Scientist: What surface of the target does the binder cover?

Colleague: A mostly helical face of an HPt domain-containing protein from Nitrospira, with a hydrophobic patch bordered by charged and polar side chains. All the structures and outcomes here come from a structure prediction model, and real binding may differ.

Scientist: The target sequence is: MMHHHAEPGSDKIPVRIDSSLEAIIPGFLANRQRDLTTIESCLKQGDLNTIRMLGHRMKGDGGGYGFDQISVIGDQLERAAMAHNLSALQDHLKGLKDFLARVEIVYIH

The starting nanobody, numbered sequentially along its chain, is: QVQLVESGGGSVQAGGSLRLSCAASGVTSNIKHMGWFRQAPGKQREFVAAIRVSTGATYYADSVKGRFTITRDNAKNTMYLQMDSLKPEDTAVYYCNAVVGLDDGYEDHYWGQGTQVTVSS

Predicted starting complex, target first:
Amino acid sequence: MMHHHAEPGSDKIPVRIDSSLEAIIPGFLANRQRDLTTIESCLKQGDLNTIRMLGHRMKGDGGGYGFDQISVIGDQLERAAMAHNLSALQDHLKGLKDFLARVEIVYIH
Amino acid sequence: QVQLVESGGGSVQAGGSLRLSCAASGVTSNIKHMGWFRQAPGKQREFVAAIRVSTGATYYADSVKGRFTITRDNAKNTMYLQMDSLKPEDTAVYYCNAVVGLDDGYEDHYWGQGTQVTVSS
């Protein structure tokens, strides 16, 4: 799965989602914003087990709704937490923050 | 917590029908949506159908409209997918999904283990 970056002059990362999911996706993304805050706190406290659990959930839920990049980041967070790799955790957290700030949902039929 | 268990998968020839069931158990009072997704080998999981619990409104992917029908039995907390006029491209693992609202504004998302549907031409 290729990692998608917005080009210069564009701040958006488009994600195509079936329009029937319009009632669900905003809540799903709001949860990812809360996950971002929780993971930041867990890094400061050294609570890597919570990060692992959130990464695992994010991986599964991202794949379930077709957010490949969220699924990849979840897998990366889970693996880095299991390895106690704080530098990797910080890098992946930055990737999550960037994705959530730039994602634009394109609802399709 | 909510547990989802799918059943009813199997093999059928093109043009045939299958009925999938998804039984929800546990703390089910705040389920907001239930739905079906599917994933063929090597492909992304895709939306199939959903029902909004509060209104009973149903939603379908264009590829299944007119062939699939989602229903829900509120008394049994069971959702069904009637699949008619099946095509080989409907071959996939079908997953039940539920979205549960929480008091703090969070939503929990649950997935079943999946049930295989195979449609032979």
């Amino acid at each position: 799965m290729m990692h998608h970056h917005a080009e210069p002059g564009s701040d958006k990362i488009p994600v195509r989602i079936d329009s029937s999911l319009e009632a669900i996706i905003p809540g799903f993304l709001a949860n990812r914003q809360r996950d971002l805050t929780t993971i930041e706190s867990c890094l400061k406290q050294g609570d890597l087990n919570t990060i692992r659990m959130l990464g695992h959930r994010m991986k599964g839920d991202g794949g379930g709704y077709g957010f490949d990049q969220i699924s990849v980041i979840g897998d990366q967070l889970e693996r880095a937490a299991m390895a106690h790799n704080l530098s990797a955790l910080q890098d992946h957290l930055k990737g999550l923050k960037d994705f959530l700030a730039r994602v634009e949902i394109v609802y399709i039929h | 917590q909510v547990q989802l268990v799918e059943s009813g998968g199997g093999s059928v020839q093109a043009g045939g029908s299958l009925r999938l069931s998804c039984a929800a158990s546990g703390v089910t009072s705040n389920i907001k949506h239930m739905g079906w997704f599917r994933q063929a080998p090597g492909k992304q999981r895709e939306f199939v159908a959903a029902i909004r619990v509060s209104t009973g409104a149903t939603y379908y992917a264009d590829s299944v409209k007119g062939r699939f029908t989602i229903t829900r039995d509120n008394a049994k907390n069971t959702m069904y997918l009637q699949m008619d006029s099946l095509k080989p491209e409907d071959t996939a693992v079908y997953y039940c999904n539920a979205v549960v609202g929480l008091d703090d504004g969070y939503e929990d998302h649950y997935w079943g283990q999946g049930t295989q549907v195979t449609v032979s031409s």

What does E107L do in the binder's CDR3?

Colleague: Predicted binding is weaker. The backbone of E107 hydrogen-bonds to target N31, and the mutant cannot be placed reliably. Leucine has the same backbone groups, so that bond alone doesn't explain the result.

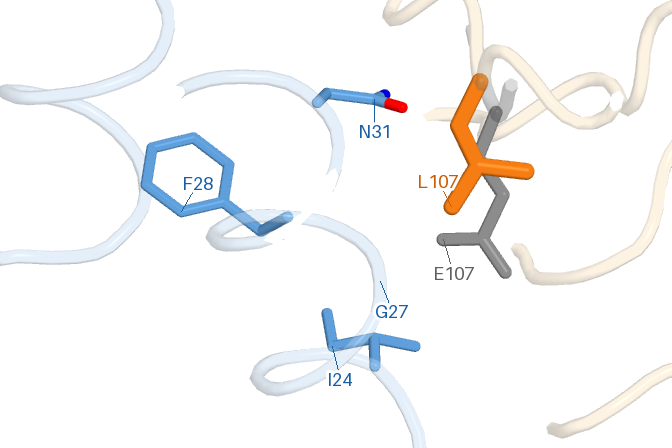
E107L near target F28 and N31, with the old side chain gray, the new one orange and target residues blue. Dashes in these pictures mark polar contacts in a single prediction; the text goes by what most predictions agree on, which may be fewer bonds.

Scientist: And next door, Y106N?

Colleague: Predicted affinity is much lower. The tyrosine lies against target N31 and R34, whereas asparagine leaves the binding position uncertain. A short amide probably cannot replace the ring's broad contact surface.

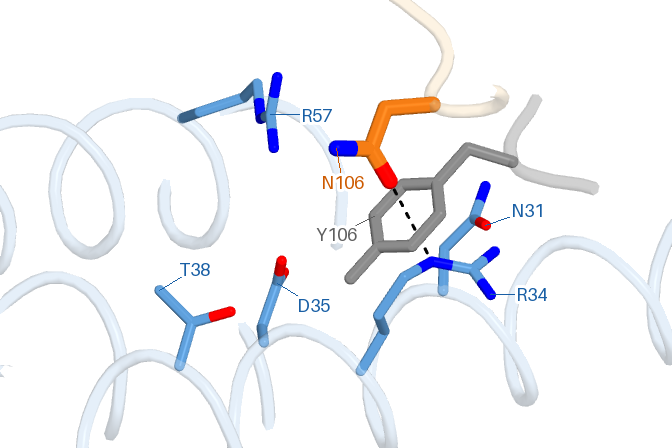
Y106N with target N31, R34 and D35.

Scientist: What about Y106D?

Colleague: The calculation disfavors it, though less severely. Aspartate could in principle pair with target R34, but no dependable arrangement emerges. Losing the ring is the likely problem again.

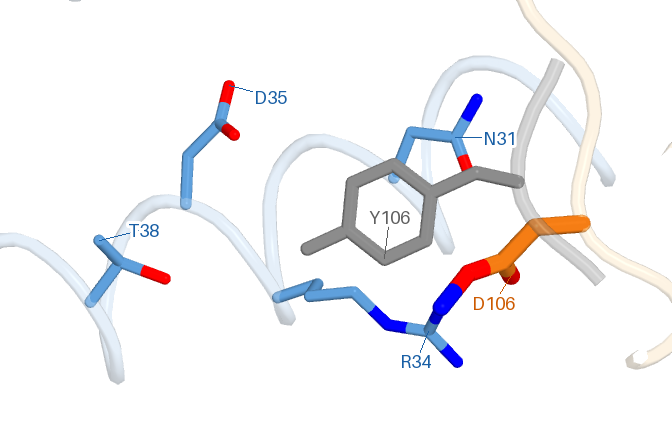
Y106D beside target N31, R34 and D35.

Scientist: How does V99I fare, earlier in CDR3?

Colleague: The modelled interface improves, and this mutant becomes the reference. Both side chains rest against target I24. Isoleucine keeps valine's branching and adds a carbon, which may fill that hydrophobic space more fully.

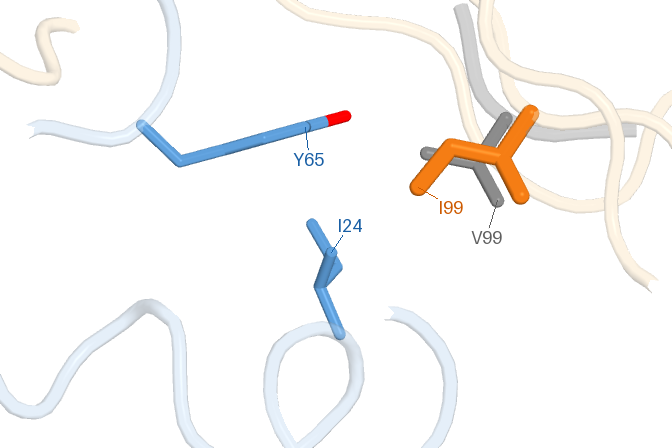
V99I with target I24 and Y65.

Scientist: Does E107S change anything?

Colleague: Predicted binding is greatly reduced. The backbone bond to target N31 gives way to an uncertain placement. Since neither leucine nor polar serine substitutes well, glutamate's charge or reach may help position the loop.

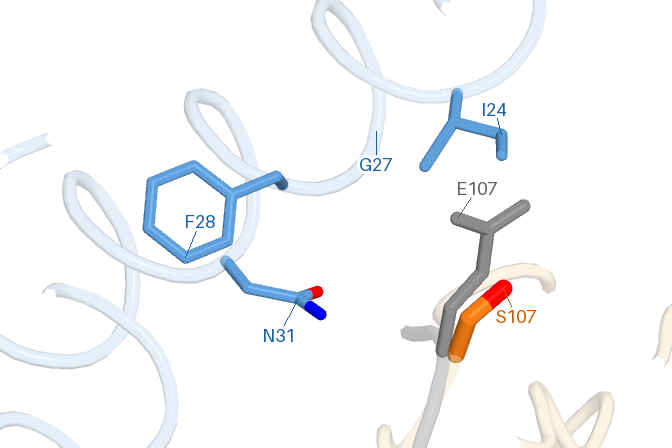
E107S near target G27, F28 and N31.

Scientist: What happens with H109Y in the binder's CDR3?

Colleague: Predicted affinity is higher, so we carry it forward. Histidine touches target F28 and Y65 and hydrogen-bonds to the latter. Tyrosine gives up that bond but contacts F28, D61 and Y65, suggesting that a larger ring suits this aromatic patch. In the framework, binder F37 trades target L21 for G64, and binder F47 loses target D18.

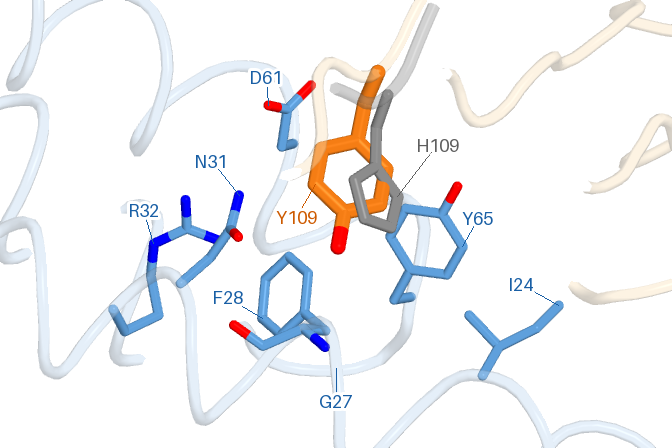
H109Y among target F28, D61 and Y65.

Scientist: And D104T, in the same loop?

Colleague: The modelled interface deteriorates sharply. In the reference, D104 holds target R34 through a salt bridge and a backbone hydrogen bond. Neutral threonine cannot form the bridge and only grazes the arginine.

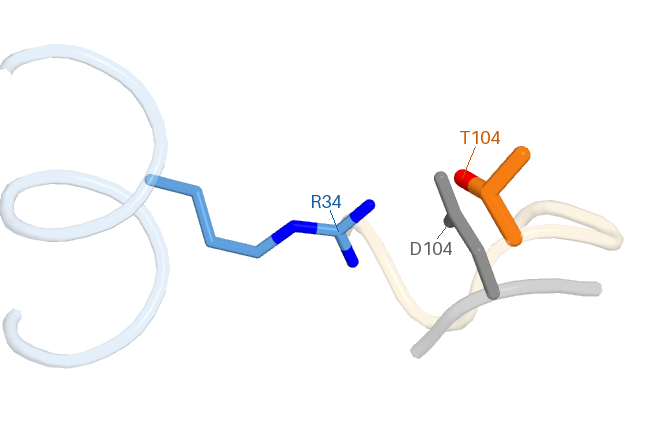
D104T beside target R34.

Scientist: Over in CDR1, what does H33Q do?

Colleague: It is strongly disfavored by the calculation. Histidine sits against target I24, while the mutant has no trustworthy docking position. A flexible, polar amide may cover that hydrophobic side chain less well than a flat ring.

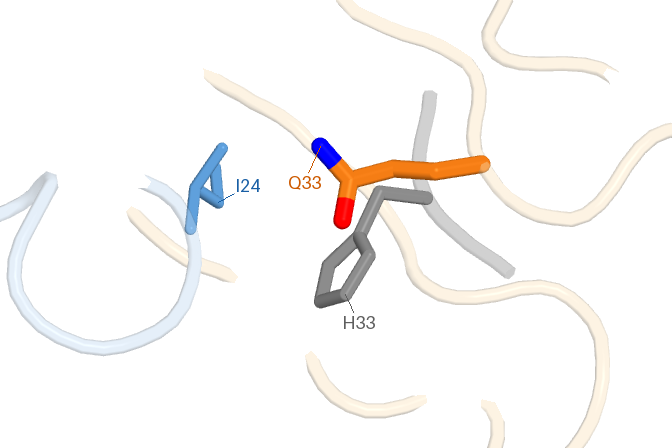
H33Q next to target I24.

Scientist: Back in CDR3, how about D104Q?

Colleague: Predicted binding is far weaker. Glutamine hardly meets target R34, and both of aspartate's bonds disappear. Binder Y106 also loses its contact with target N31 and its packing and hydrogen bond with target D35. With two neutral replacements disfavored, the negative charge appears to anchor this stretch.

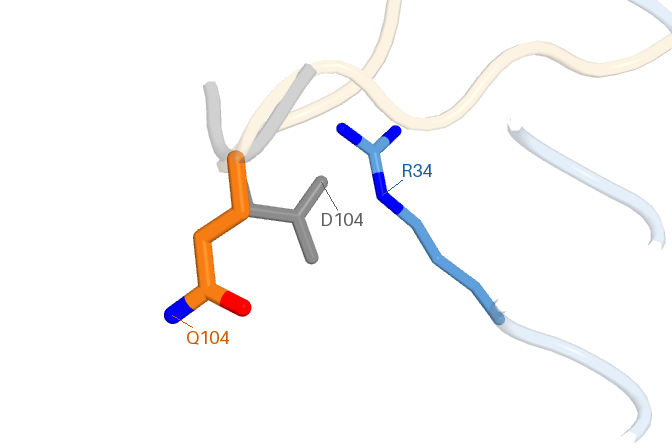
D104Q with target R34.

Scientist: What if I99L and Y106E come together?

Colleague: Predicted affinity drops steeply. In the reference, I99 touches target I24 and Y65, while Y106 lies along target N31, R34 and D35, hydrogen-bonding to D35. The mutant's placement is unreliable. Removing the ring fits the earlier losses at 106, but the two mutations' effects cannot be separated.

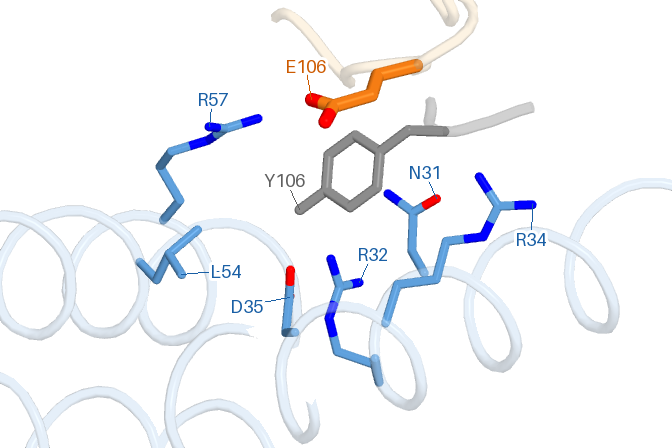
Y106E, laid onto the earlier design's pose, near target N31, R34 and D35.

Scientist: And H33F in CDR1 with A57T in CDR2?

Colleague: The calculation favors the pair, which joins the reference. Phenylalanine keeps histidine's contact with target I24 and adds target A23, plausibly a good match of nonpolar surfaces. Binder position 57 makes no consistent target contact before or after. Still, neither mutation appears alone, so neither can take the credit.

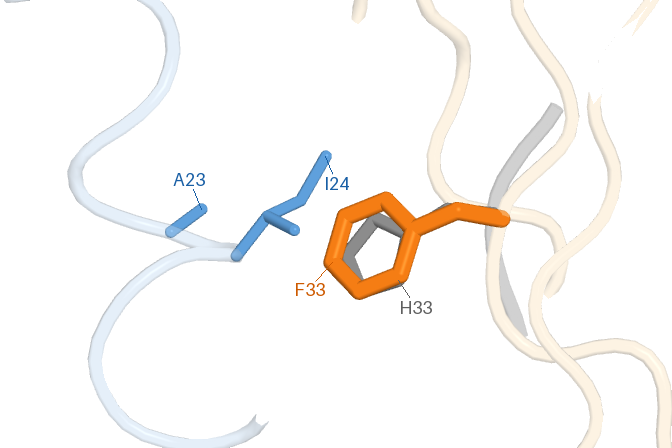
H33F beside target A23 and I24.

Scientist: What about restoring both histidines, with F33H and Y109H?

Colleague: Predicted binding is reduced, so the reference stands. Binder H33 retains target I24 but loses A23, which binder Y59 also leaves. Binder H109 keeps contact with target F28, D61 and Y65 and regains its hydrogen bond to Y65, while binder Y106 gains one to target R32. The larger rings together seem worth more than those extra bonds.

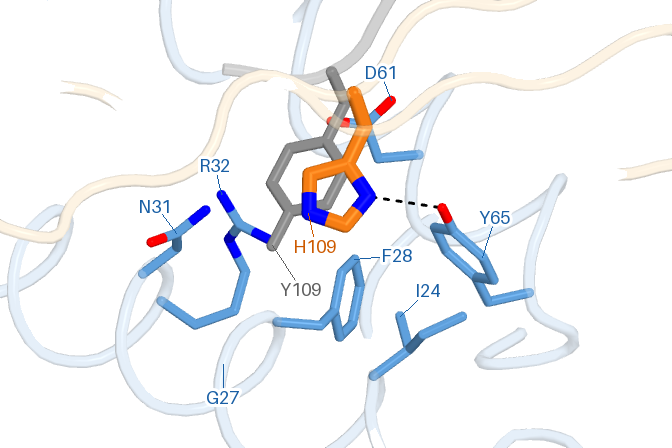
Y109H with target F28, D61 and Y65.

Scientist: At the base of CDR3, what does N97L do?

Colleague: Predicted affinity is far lower. Asparagine hydrogen-bonds to target Y65, but leucine, though similar in size, has no polar group and scarcely reaches it. Binder W111 loses its contact with that tyrosine too.

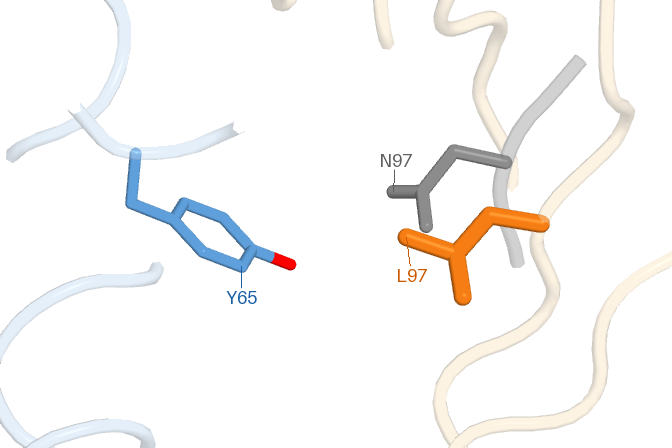
N97L next to target Y65.

Scientist: And a polar replacement, N97S?

Colleague: The modelled interface again deteriorates markedly. The bond to target Y65 is gone, perhaps because serine is too short, and little contact remains. Binder Y106 also stops packing against target D35.

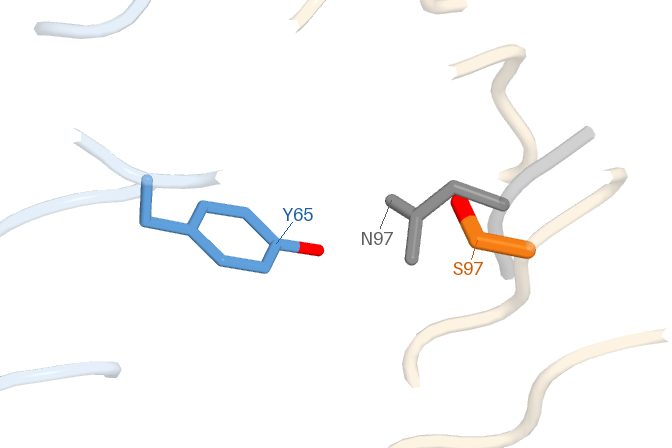
N97S beside target Y65.

Scientist: How does the longer N97R fare?

Colleague: It is heavily disfavored by the calculation, with no well-defined binding position. Arginine can donate hydrogen bonds but may be too bulky here. Together, these replacements suggest that bonding to target Y65 takes both asparagine's polarity and its length.

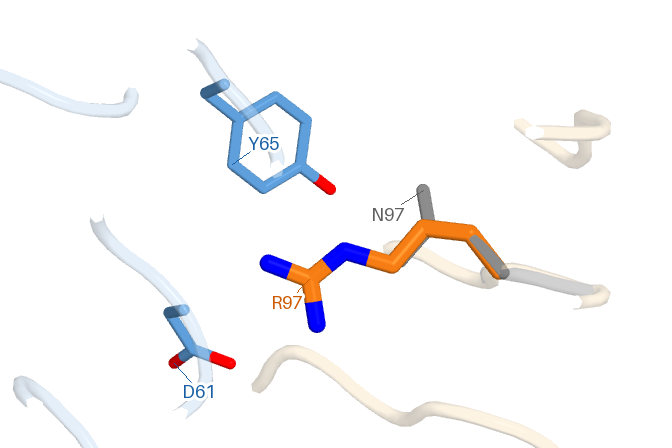
N97R, laid onto the earlier design's pose, near target D61 and Y65.

Scientist: What does R52T do in CDR2?

Colleague: Predicted binding is stronger, making this the reference. Arginine only brushes target A23, and threonine has no lasting target contact. Binder Y59 gains contact with target S20, and binder N97 adds packing against target Y65. Meanwhile, binder F33 and Y59 leave target A23, and binder Y60 loses a backbone hydrogen bond to target S20. Removing a bulky charged group may let the binder settle differently, but the contacts give no clear explanation.

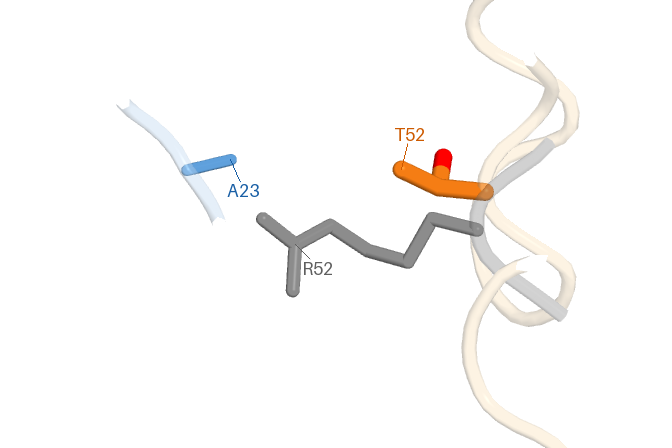
R52T near target A23.

Scientist: And Y109D in CDR3?

Colleague: Predicted binding is much weaker. Tyrosine covers target F28, D61 and Y65, whereas the mutant cannot be positioned with confidence. Aspartate removes the ring and would put a negative charge near target D61, and either could hurt.

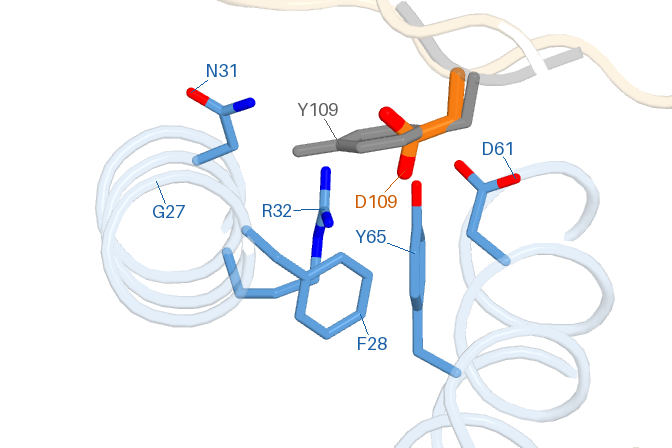
Y109D among target F28, D61 and Y65.

Scientist: Which design comes out best overall?

Colleague: The one carrying H33F, R52T, A57T, V99I and H109Y. Its predicted binding is greatly improved over the start, and its interface is modelled with confidence.

Its sequence is: QVQLVESGGGSVQAGGSLRLSCAASGVTSNIKFMGWFRQAPGKQREFVAAITVSTGTTYYADSVKGRFTITRDNAKNTMYLQMDSLKPEDTAVYYCNAIVGLDDGYEDYYWGQGTQVTVSS

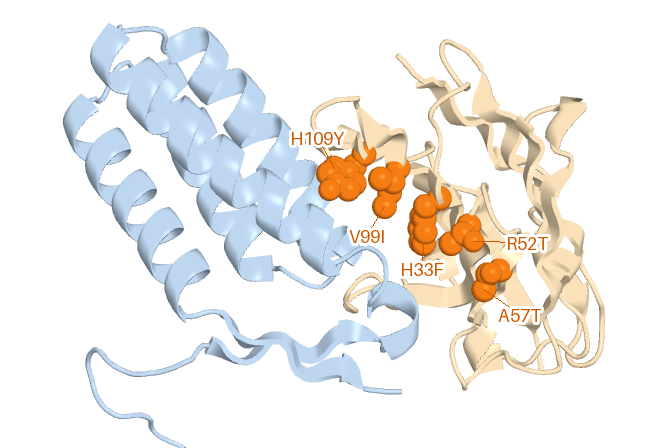
The whole final complex, with the target pale blue, the binder pale orange and side chains that differ from the start as orange spheres.

Scientist: So what does this target want from a binder?

Colleague: The predictions favor nonpolar and aromatic cover for its hydrophobic patch: binder I99 and a ring at 33 against target I24, and binder Y109 against target F28 and Y65. Binder N97 supplies a well-placed amide for that same Y65.

Along the polar border, they favor an acidic binder D104 for target R34, an aromatic binder Y106 along target N31, R34 and D35, and glutamate at binder 107. Threonine is preferred to arginine at binder 52.

Other contacts persist, though no mutant tests them. Binder D108 pairs with target R57, and the framework takes part, with binder F37 and F47 against target L21, binder Q44 bonding to target D68, and binder W111 meeting target D61, G64 and Y65.

The predictions argue against neutralizing binder D104 or E107, changing the length or polarity of binder N97, and replacing the rings at binder 33, 106 or 109 with amides or acids like those tried here.